# Binder swaps against an actinomycete pyridoxamine 5'-phosphate oxidase N-terminal domain-containing protein

Target sequence: MTRMGAENFVALTTFKRDGSAVSVPMWIARDDDRLVVWTPADSWKVKRVRRDPRVEMRPCSRTGKFAAGAPVLKGTAAVIDEPGYVSRAAALIKNKYGLQFRVITLLEALLAGGRKPRVALQISPSE

Starting minibinder: QPGFSLADDLQFIAVATLATALMLARGEKPPEPPPGADDDEDEDKYFSYDPDSMYLQARRYLRAQ

The predicted pose of the binder on its target:
């Protein structure tokens, strides 16, 4: 689980109502023995995780391309909206991604007319 | 960051910034989900403020120009 947090990007897989999978490249950070994703509260992945907490992760390029034999890690995600933890998640992502984080959040503020509310997805390994 | 070369950082910044600047100059907004969109959708249909989604959508926007 924690080795996935060292990857630049992971394809995070969440599941639709009909059981089909949706995979998107995500920024990922390590938080002790868990992984954390920082994502808009109104995103589809958050809706999917609230209904079905199963997730899969696979290392990928920025555009979602996998290396041959890239491992798949299964886990469960909890949606956390408590402001203190969301701030911790943002700090972990900011610390890992540096200037890219600063640029993207500035562009968000310009395009959205302000900050988009975010949640944390705290990911634990499957038993 | 060992996983992020200077070239990767510059590409990310240039693509995302240029697309944003053009949208603002033209008074355009990213496509957002319809108000009644409570059903599951693939995220690539609509703009997401996740960082890599913003990059991918910025690339698509610039290619359409």
């Amino acid at each position: 689980m924690t080795r996935m947090g060292a990857e630049n990007f992971v394809a995070l897989t969440t599941f639709k109502r009909d059981g089909s999978a949706v995979s998107v490249p995500m920024w990922i950070a390590r938080d002790d023995d868990r992984l954390v994703v920082w994502t808009p509260a109104d995103s589809w992945k958050v809706k999917r995780v609230r209904r079905d907490p199963r997730v899969e992760m696979r290392p990928c390029s920025r555009t979602g391309k996998f290396a041959a034999g890239a491992p798949v890690l299964k886990g469960t995600a909890a949606v956390i909206d408590e402001p203190g933890y969301v701030s911790r998640a943002a700090a972990l992502i900011k610390n890992k991604y540096g200037l890219q984080f600063r640029v993207i959040t500035l562009l968000e503020a310009l395009l959205a007319g302000g900050r988009k509310p975010r949640v944390a997805l705290q990911i634990s390994p499957s038993e | 960051q060992p996983g992020f070369s200077l070239a990767d950082d510059l590409q990310f910044i240039a693509v995302a910034t240029l697309a944003t600047a053009l949208m603002l100059a033209r008074g355009e907004k990213p496509p957002e989900p319809p108000p009644g969109a409570d059903d599951d959708e693939d995220e690539d249909k609509y703009f997401s403020y996740d960082p890599d989604s913003m990059y991918l959508q910025a690339r698509r926007y610039l290619r359409a120009q």

Every structure and every effect on binding described here comes from computation, not experiment.

## 1. F4Y

Binder F4 rests against target N8, F9 and Y97. True or false: F4Y weakens predicted binding relative to the starting baseline.

Result: False; it is about the same, and the baseline stays. Tyrosine keeps only target N8, suggesting that the other two contacts matter little.

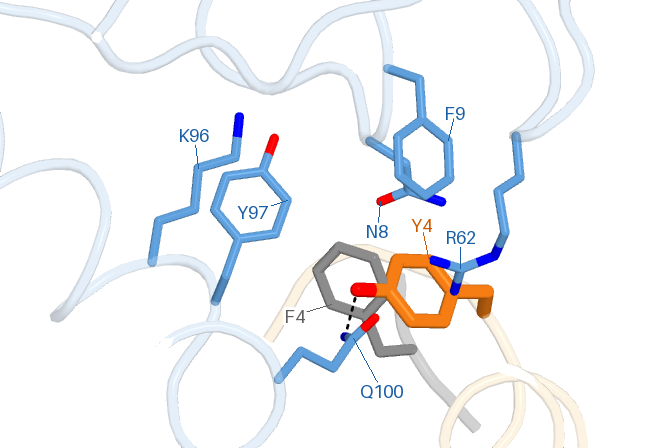
F4Y near target N8, F9 and Y97, with the old side chain gray, the new one orange and target residues blue. Each close-up shows one of several predicted models, with close polar atoms joined by dashes; a bond that most other predictions lack is treated as absent in the text.

## 2. T17D

Binder T17 grazes target V103 and L107. If only swaps that improve predicted binding qualify, does T17D?

Result: No; it falls sharply. No reliable pose emerges, but a charge beside these hydrophobic residues is probably costly.

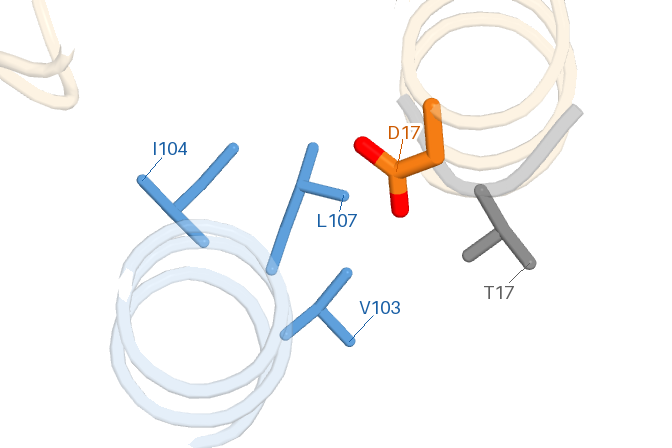
T17D beside target V103, I104 and L107.

## 3. E43Q and M54N

Binder E43 forms salt bridges with target K45 and R48, while binder M54 meets target I104, L107 and E108. Do E43Q and M54N improve predicted recognition?

Result: No, it worsens, and the binder's placement is uncertain. Lost charge, lost hydrophobic surface or both could be responsible.

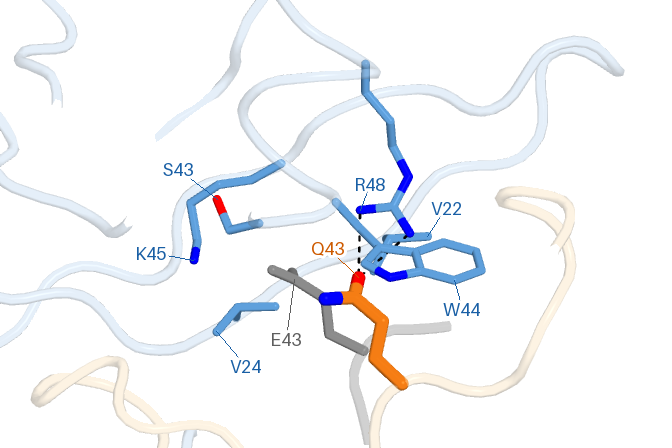
E43Q near target W44, K45 and R48.

## 4. D9H and F12S

Binder D9 hydrogen-bonds to target Q100, and binder F12 touches target W27, R62, Q100 and I104. Is D9H with F12S predicted to be better, worse or tied?

Result: Worse, with no dependable pose. Serine may leave a gap, or histidine may pair poorly with target Q100.

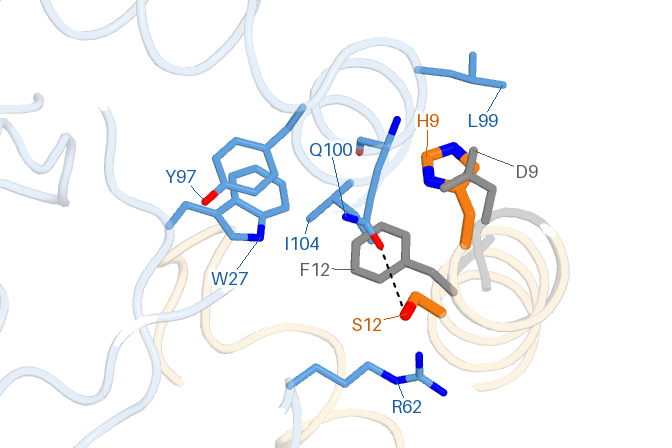
F12S and D9H near target W27, R62, Q100 and I104.

## 5. F12M and E43D

Binder F12 touches target W27, R62, Q100 and I104; binder E43 pairs with target K45 and R48. True or false: F12M with E43D weakens predicted binding.

Result: False; it improves, and both swaps enter the baseline. M12 gives up target W27, D43 keeps only the bridge to target R48, and binder D9 gains one to target R62. That new pairing may help.

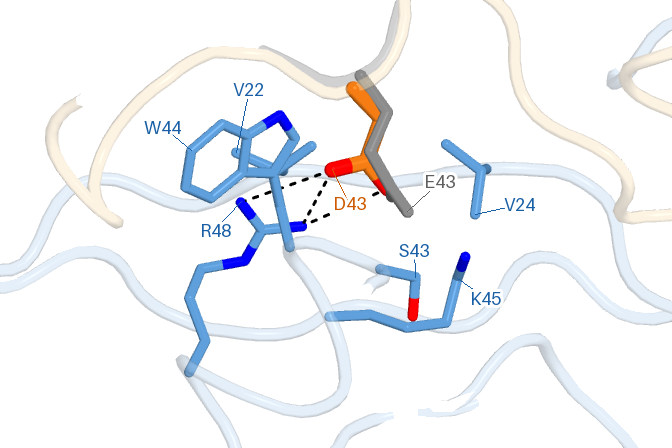
E43D near target V24, K45 and R48.

## 6. F4Q and E41D

Binder F4 touches target N8, K96 and Y97, and binder E41 lies against target W44. Does F4Q with E41D make the cut for stronger predicted binding?

Result: No; it is essentially flat. Q4 retains only target N8, and D41 leaves target W44 but keeps a backbone hydrogen bond to R48. The lost packing seems dispensable.

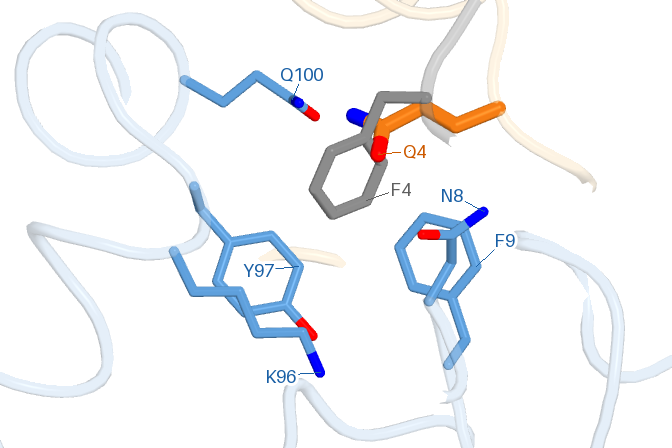
F4Q near target N8, K96 and Y97.

## 7. M12F

Binder M12 sits against target R62, Q100 and I104. Does M12F improve modelled recognition?

Result: No, it declines. Phenylalanine touches the same residues, but binder D9 loses its bridge to target R62. This isolates a preference for methionine, whose flexibility may leave room for that bridge.

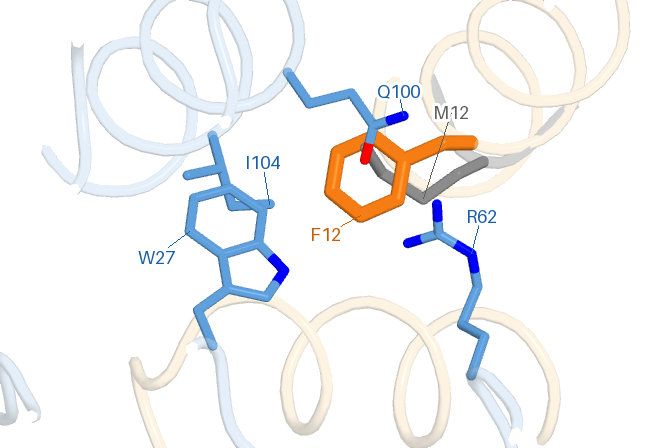
M12F among target R62, Q100 and I104.

## 8. D52L

Binder D52 touches target F9 and P25, hydrogen-bonds to W27 and pairs with R62. Which tag fits the prediction for D52L: better, worse or tie?

Result: Better, so L52 joins the baseline. It nestles against target F9, P25, M26 and W27. This hydrophobic patch probably suits leucine more than a carboxylate that must shed water.

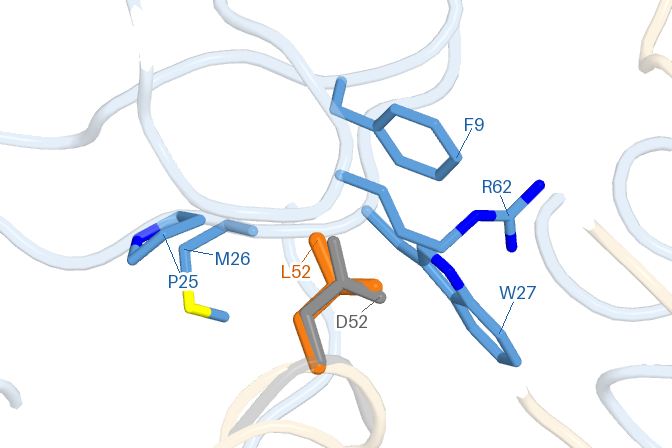
D52L beside target F9, P25, M26 and W27.

## 9. P51V and L52V

Binder P51 meets target W27 and I104; binder L52 covers target F9, P25, M26 and W27. True or false: P51V with L52V lowers predicted affinity.

Result: True, by a large margin. Both valines keep those partners, though binder M12 loses target Q100 and I104, and binder D9 loses its salt bridge. Beta-branched valines may distort the start of the binder's third helix.

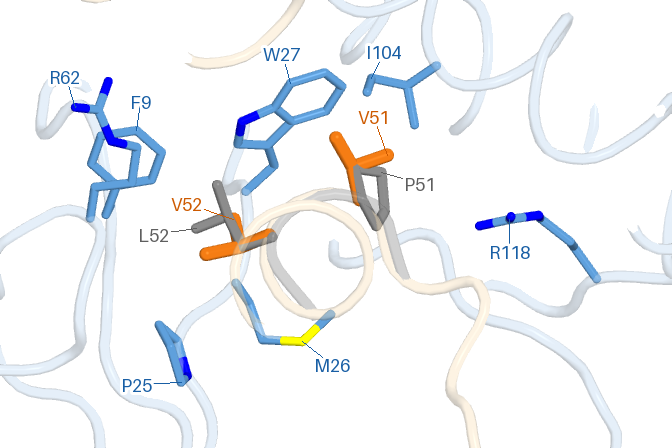
L52V and P51V near target F9, W27 and I104.

## 10. D9Q and M54F

Binder D9 bonds with target R62 and Q100, and binder M54 touches target L107 and E108. Does D9Q with M54F qualify as a predicted gain?

Result: No; computed binding drops. F54 adds target I104 and L111, but Q9 loses both polar bonds and binder M12 loses packing. The bulky ring may displace its neighbors.

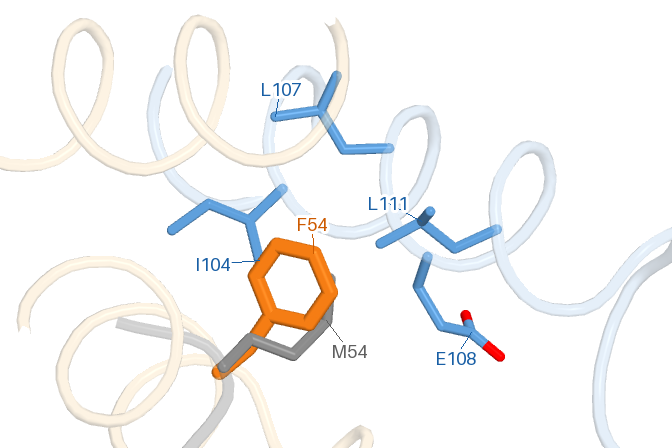
M54F against target I104, L107, E108 and L111.

## 11. D8A and D38E

Binder D8 only brushes target R62, as binder D38 does target W44. Do D8A and D38E enhance predicted recognition?

Result: No, it hardly changes. Both replacements stay at the fringe of the interface, which probably explains the tolerance.

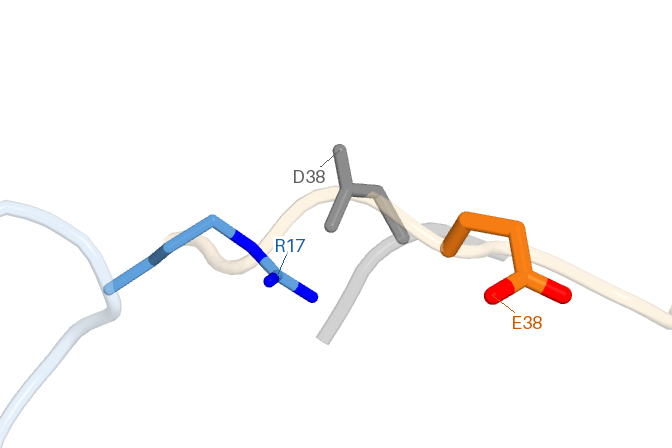
D38E near target R17.

## 12. E41M and P51E

Binder E41 leans on target W44, and binder P51 on target W27 and I104. Is the prediction for E41M with P51E better, worse or a tie?

Result: A tie, so neither is kept. Those contacts persist, and E51 gains a salt bridge to target R118 while binder D40 loses one to target R51. The changes may cancel.

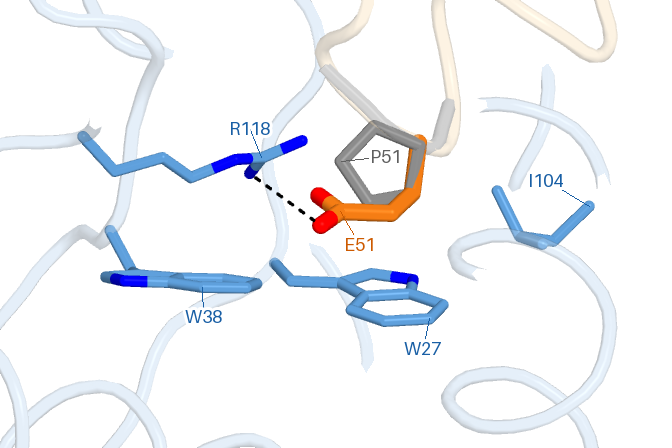
P51E near target W27, I104 and R118.

## 13. Y49Q

Binder Y49, in a loop, spans target E108, L111, A112 and K116. True or false: Y49Q is expected to bind less well.

Result: True. Glutamine keeps only target K116 and a backbone hydrogen bond to R118. The ring's broad surface likely supplies packing that glutamine cannot.

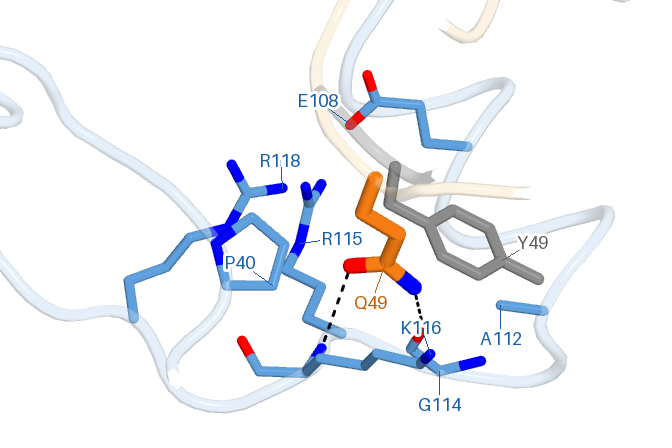
Y49Q near target E108, A112, K116 and R118.

## 14. D9Q and A37G

Binder D9 bonds with target R62 and Q100; binder A37 touches target W44. Does D9Q with A37G earn a place by raising predicted affinity?

Result: No; it stays about level. Q9 loses both bonds, but binder D8 takes over target R62, and the G37 backbone bonds to target K47. This hints that M54F caused the drop in step 10.

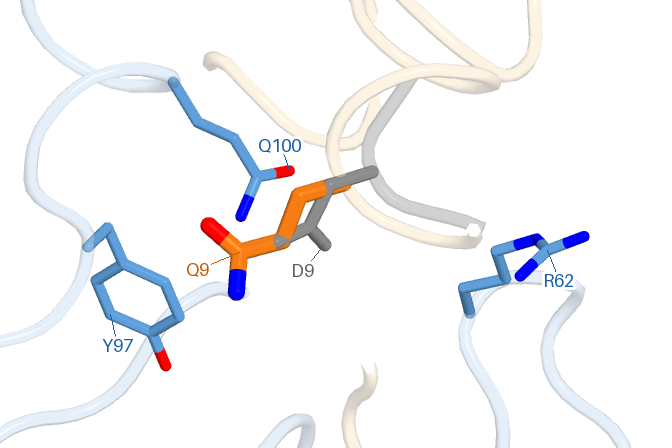
D9Q near target R62 and Q100.

## 15. D50L

Binder D50, in a loop, touches target M26, hydrogen-bonds to T39 and forms a salt bridge with K45. Does D50L improve computed recognition?

Result: No, it worsens greatly, and no trustworthy pose is found. Leucine can make neither polar bond, the likely cause.

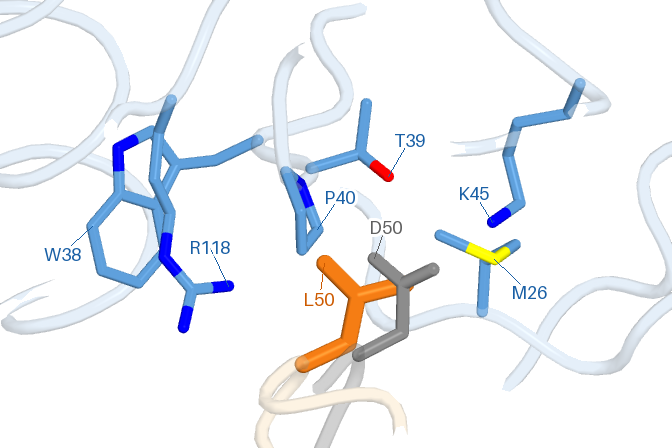
D50L near target M26, T39 and K45.

## 16. L52P

Binder L52 covers target F9, P25, M26 and W27. How should the prediction for L52P be tagged: better, worse or tie?

Result: Much worse. Proline has the same partners, so these alone do not explain it. Its short, rigid ring may fill the patch poorly or strain the helix.

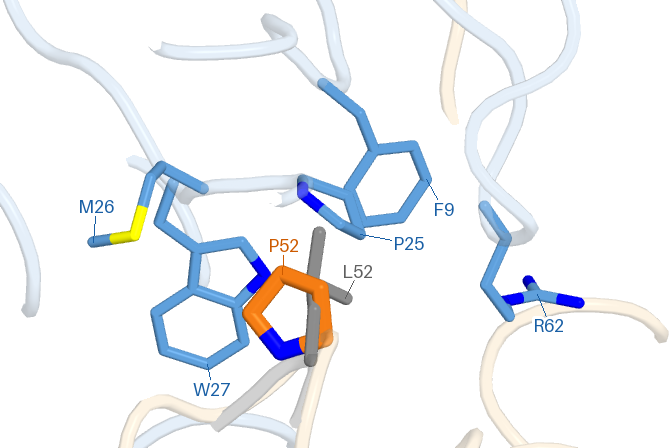
L52P beside target F9, P25, M26 and W27.

## 17. D40L and D50S

Binder D40 pairs with target R17 and R51; binder D50 bonds with target T39 and K45. True or false: D40L with D50S reduces predicted binding.

Result: True, severely. L40 shifts to target W44 and R48, while S50 scarcely reaches the target. The swaps are not separated, but step 15 suggests that losing D50 contributes.

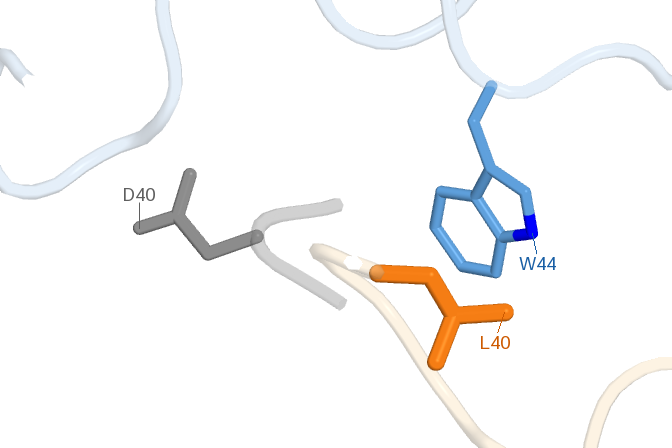
D40L near target W44, with the old binder laid onto the new pose.

## 18. F4D and D43F

Binder F4 touches target N8, F9 and Y97; binder D43 meets target W44 and pairs with R48. Does F4D with D43F qualify by strengthening predicted binding?

Result: It does, and both swaps join the baseline. D4 makes no lasting contact, and F43 keeps target W44 without the salt bridge. The contacts offer no clear explanation, though aromatic packing on tryptophan may help.

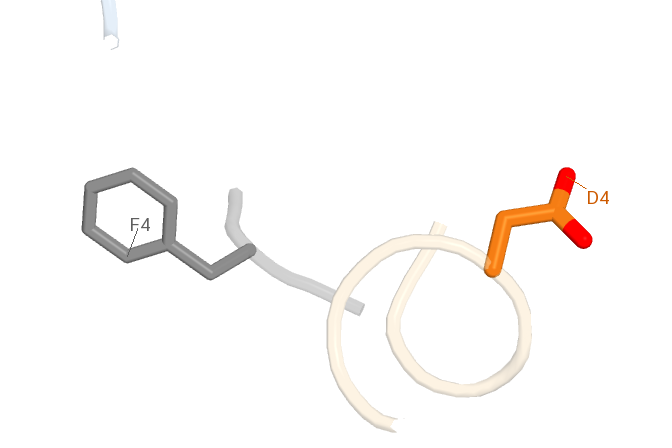
F4D, with the old binder laid onto the new pose and no target residue close enough to draw.

## 19. D9P and E41D

Binder D9 bonds with target R62 and Q100, and binder E41 now touches target V22. Do D9P and E41D give better predicted recognition?

Result: No, it deteriorates. P9 loses both bonds, D41 only skims target K16, and binder F43 leaves target W44. Since steps 6 and 14 tolerate E41D and D9Q, proline disturbing the first helix is a plausible cause.

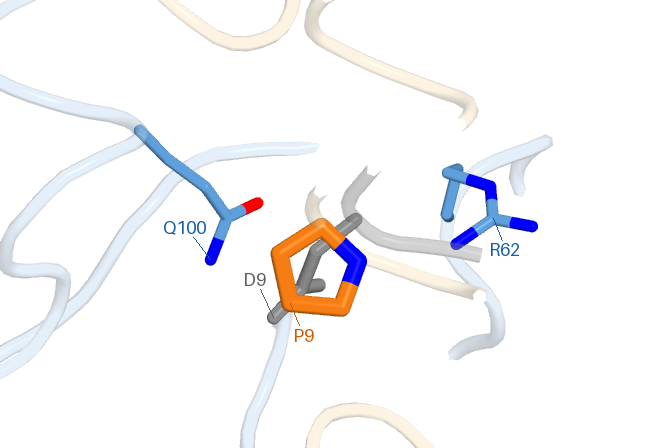
D9P near target R62 and Q100.

## What this target wants

The best design comes from step 18. It carries F4D, F12M, E43F and D52L relative to the start and is predicted to bind far better, with a confidently modelled interface.

Final sequence: QPGDSLADDLQMIAVATLATALMLARGEKPPEPPPGADDDEDFDKYFSYDPLSMYLQARRYLRAQ

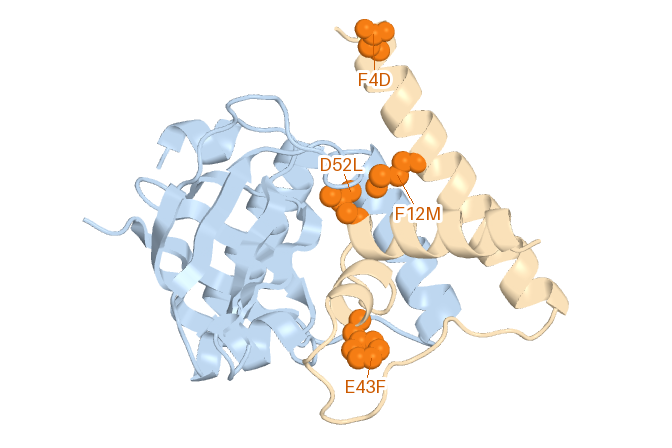
The final complex, with the target pale blue, the binder pale orange and side chains that differ from the start as orange spheres.

The clearest preferences lie where the binder enters its third helix. The predictions favor aromatic Y49 against target E108, A112 and K116, acidic D50 for target T39 and K45, and hydrophobic L52 on target F9, P25, M26 and W27. Nearby, flexible M54 appears to suit target I104 and L107, though it is only varied alongside other swaps.

In the first helix, they favor methionine over phenylalanine at position 12, while binder I13, T20, M23 and L24 cover the target's hydrophobic stretch from L99 to L111. Acidic binder residues meet the target's arginines: D9 pairs with R62, D38 with R17 and R51, and D44 with R48. Binder F43, lying on target W44, is favored together with D4.

Binder positions 4, 8, 38 and 41 appear tolerant. The predictions argue against aspartate at 17, glutamine at 49, removing the acid at 50 and proline at 52. With less certainty, they also disfavor valine at 52 and proline at 9.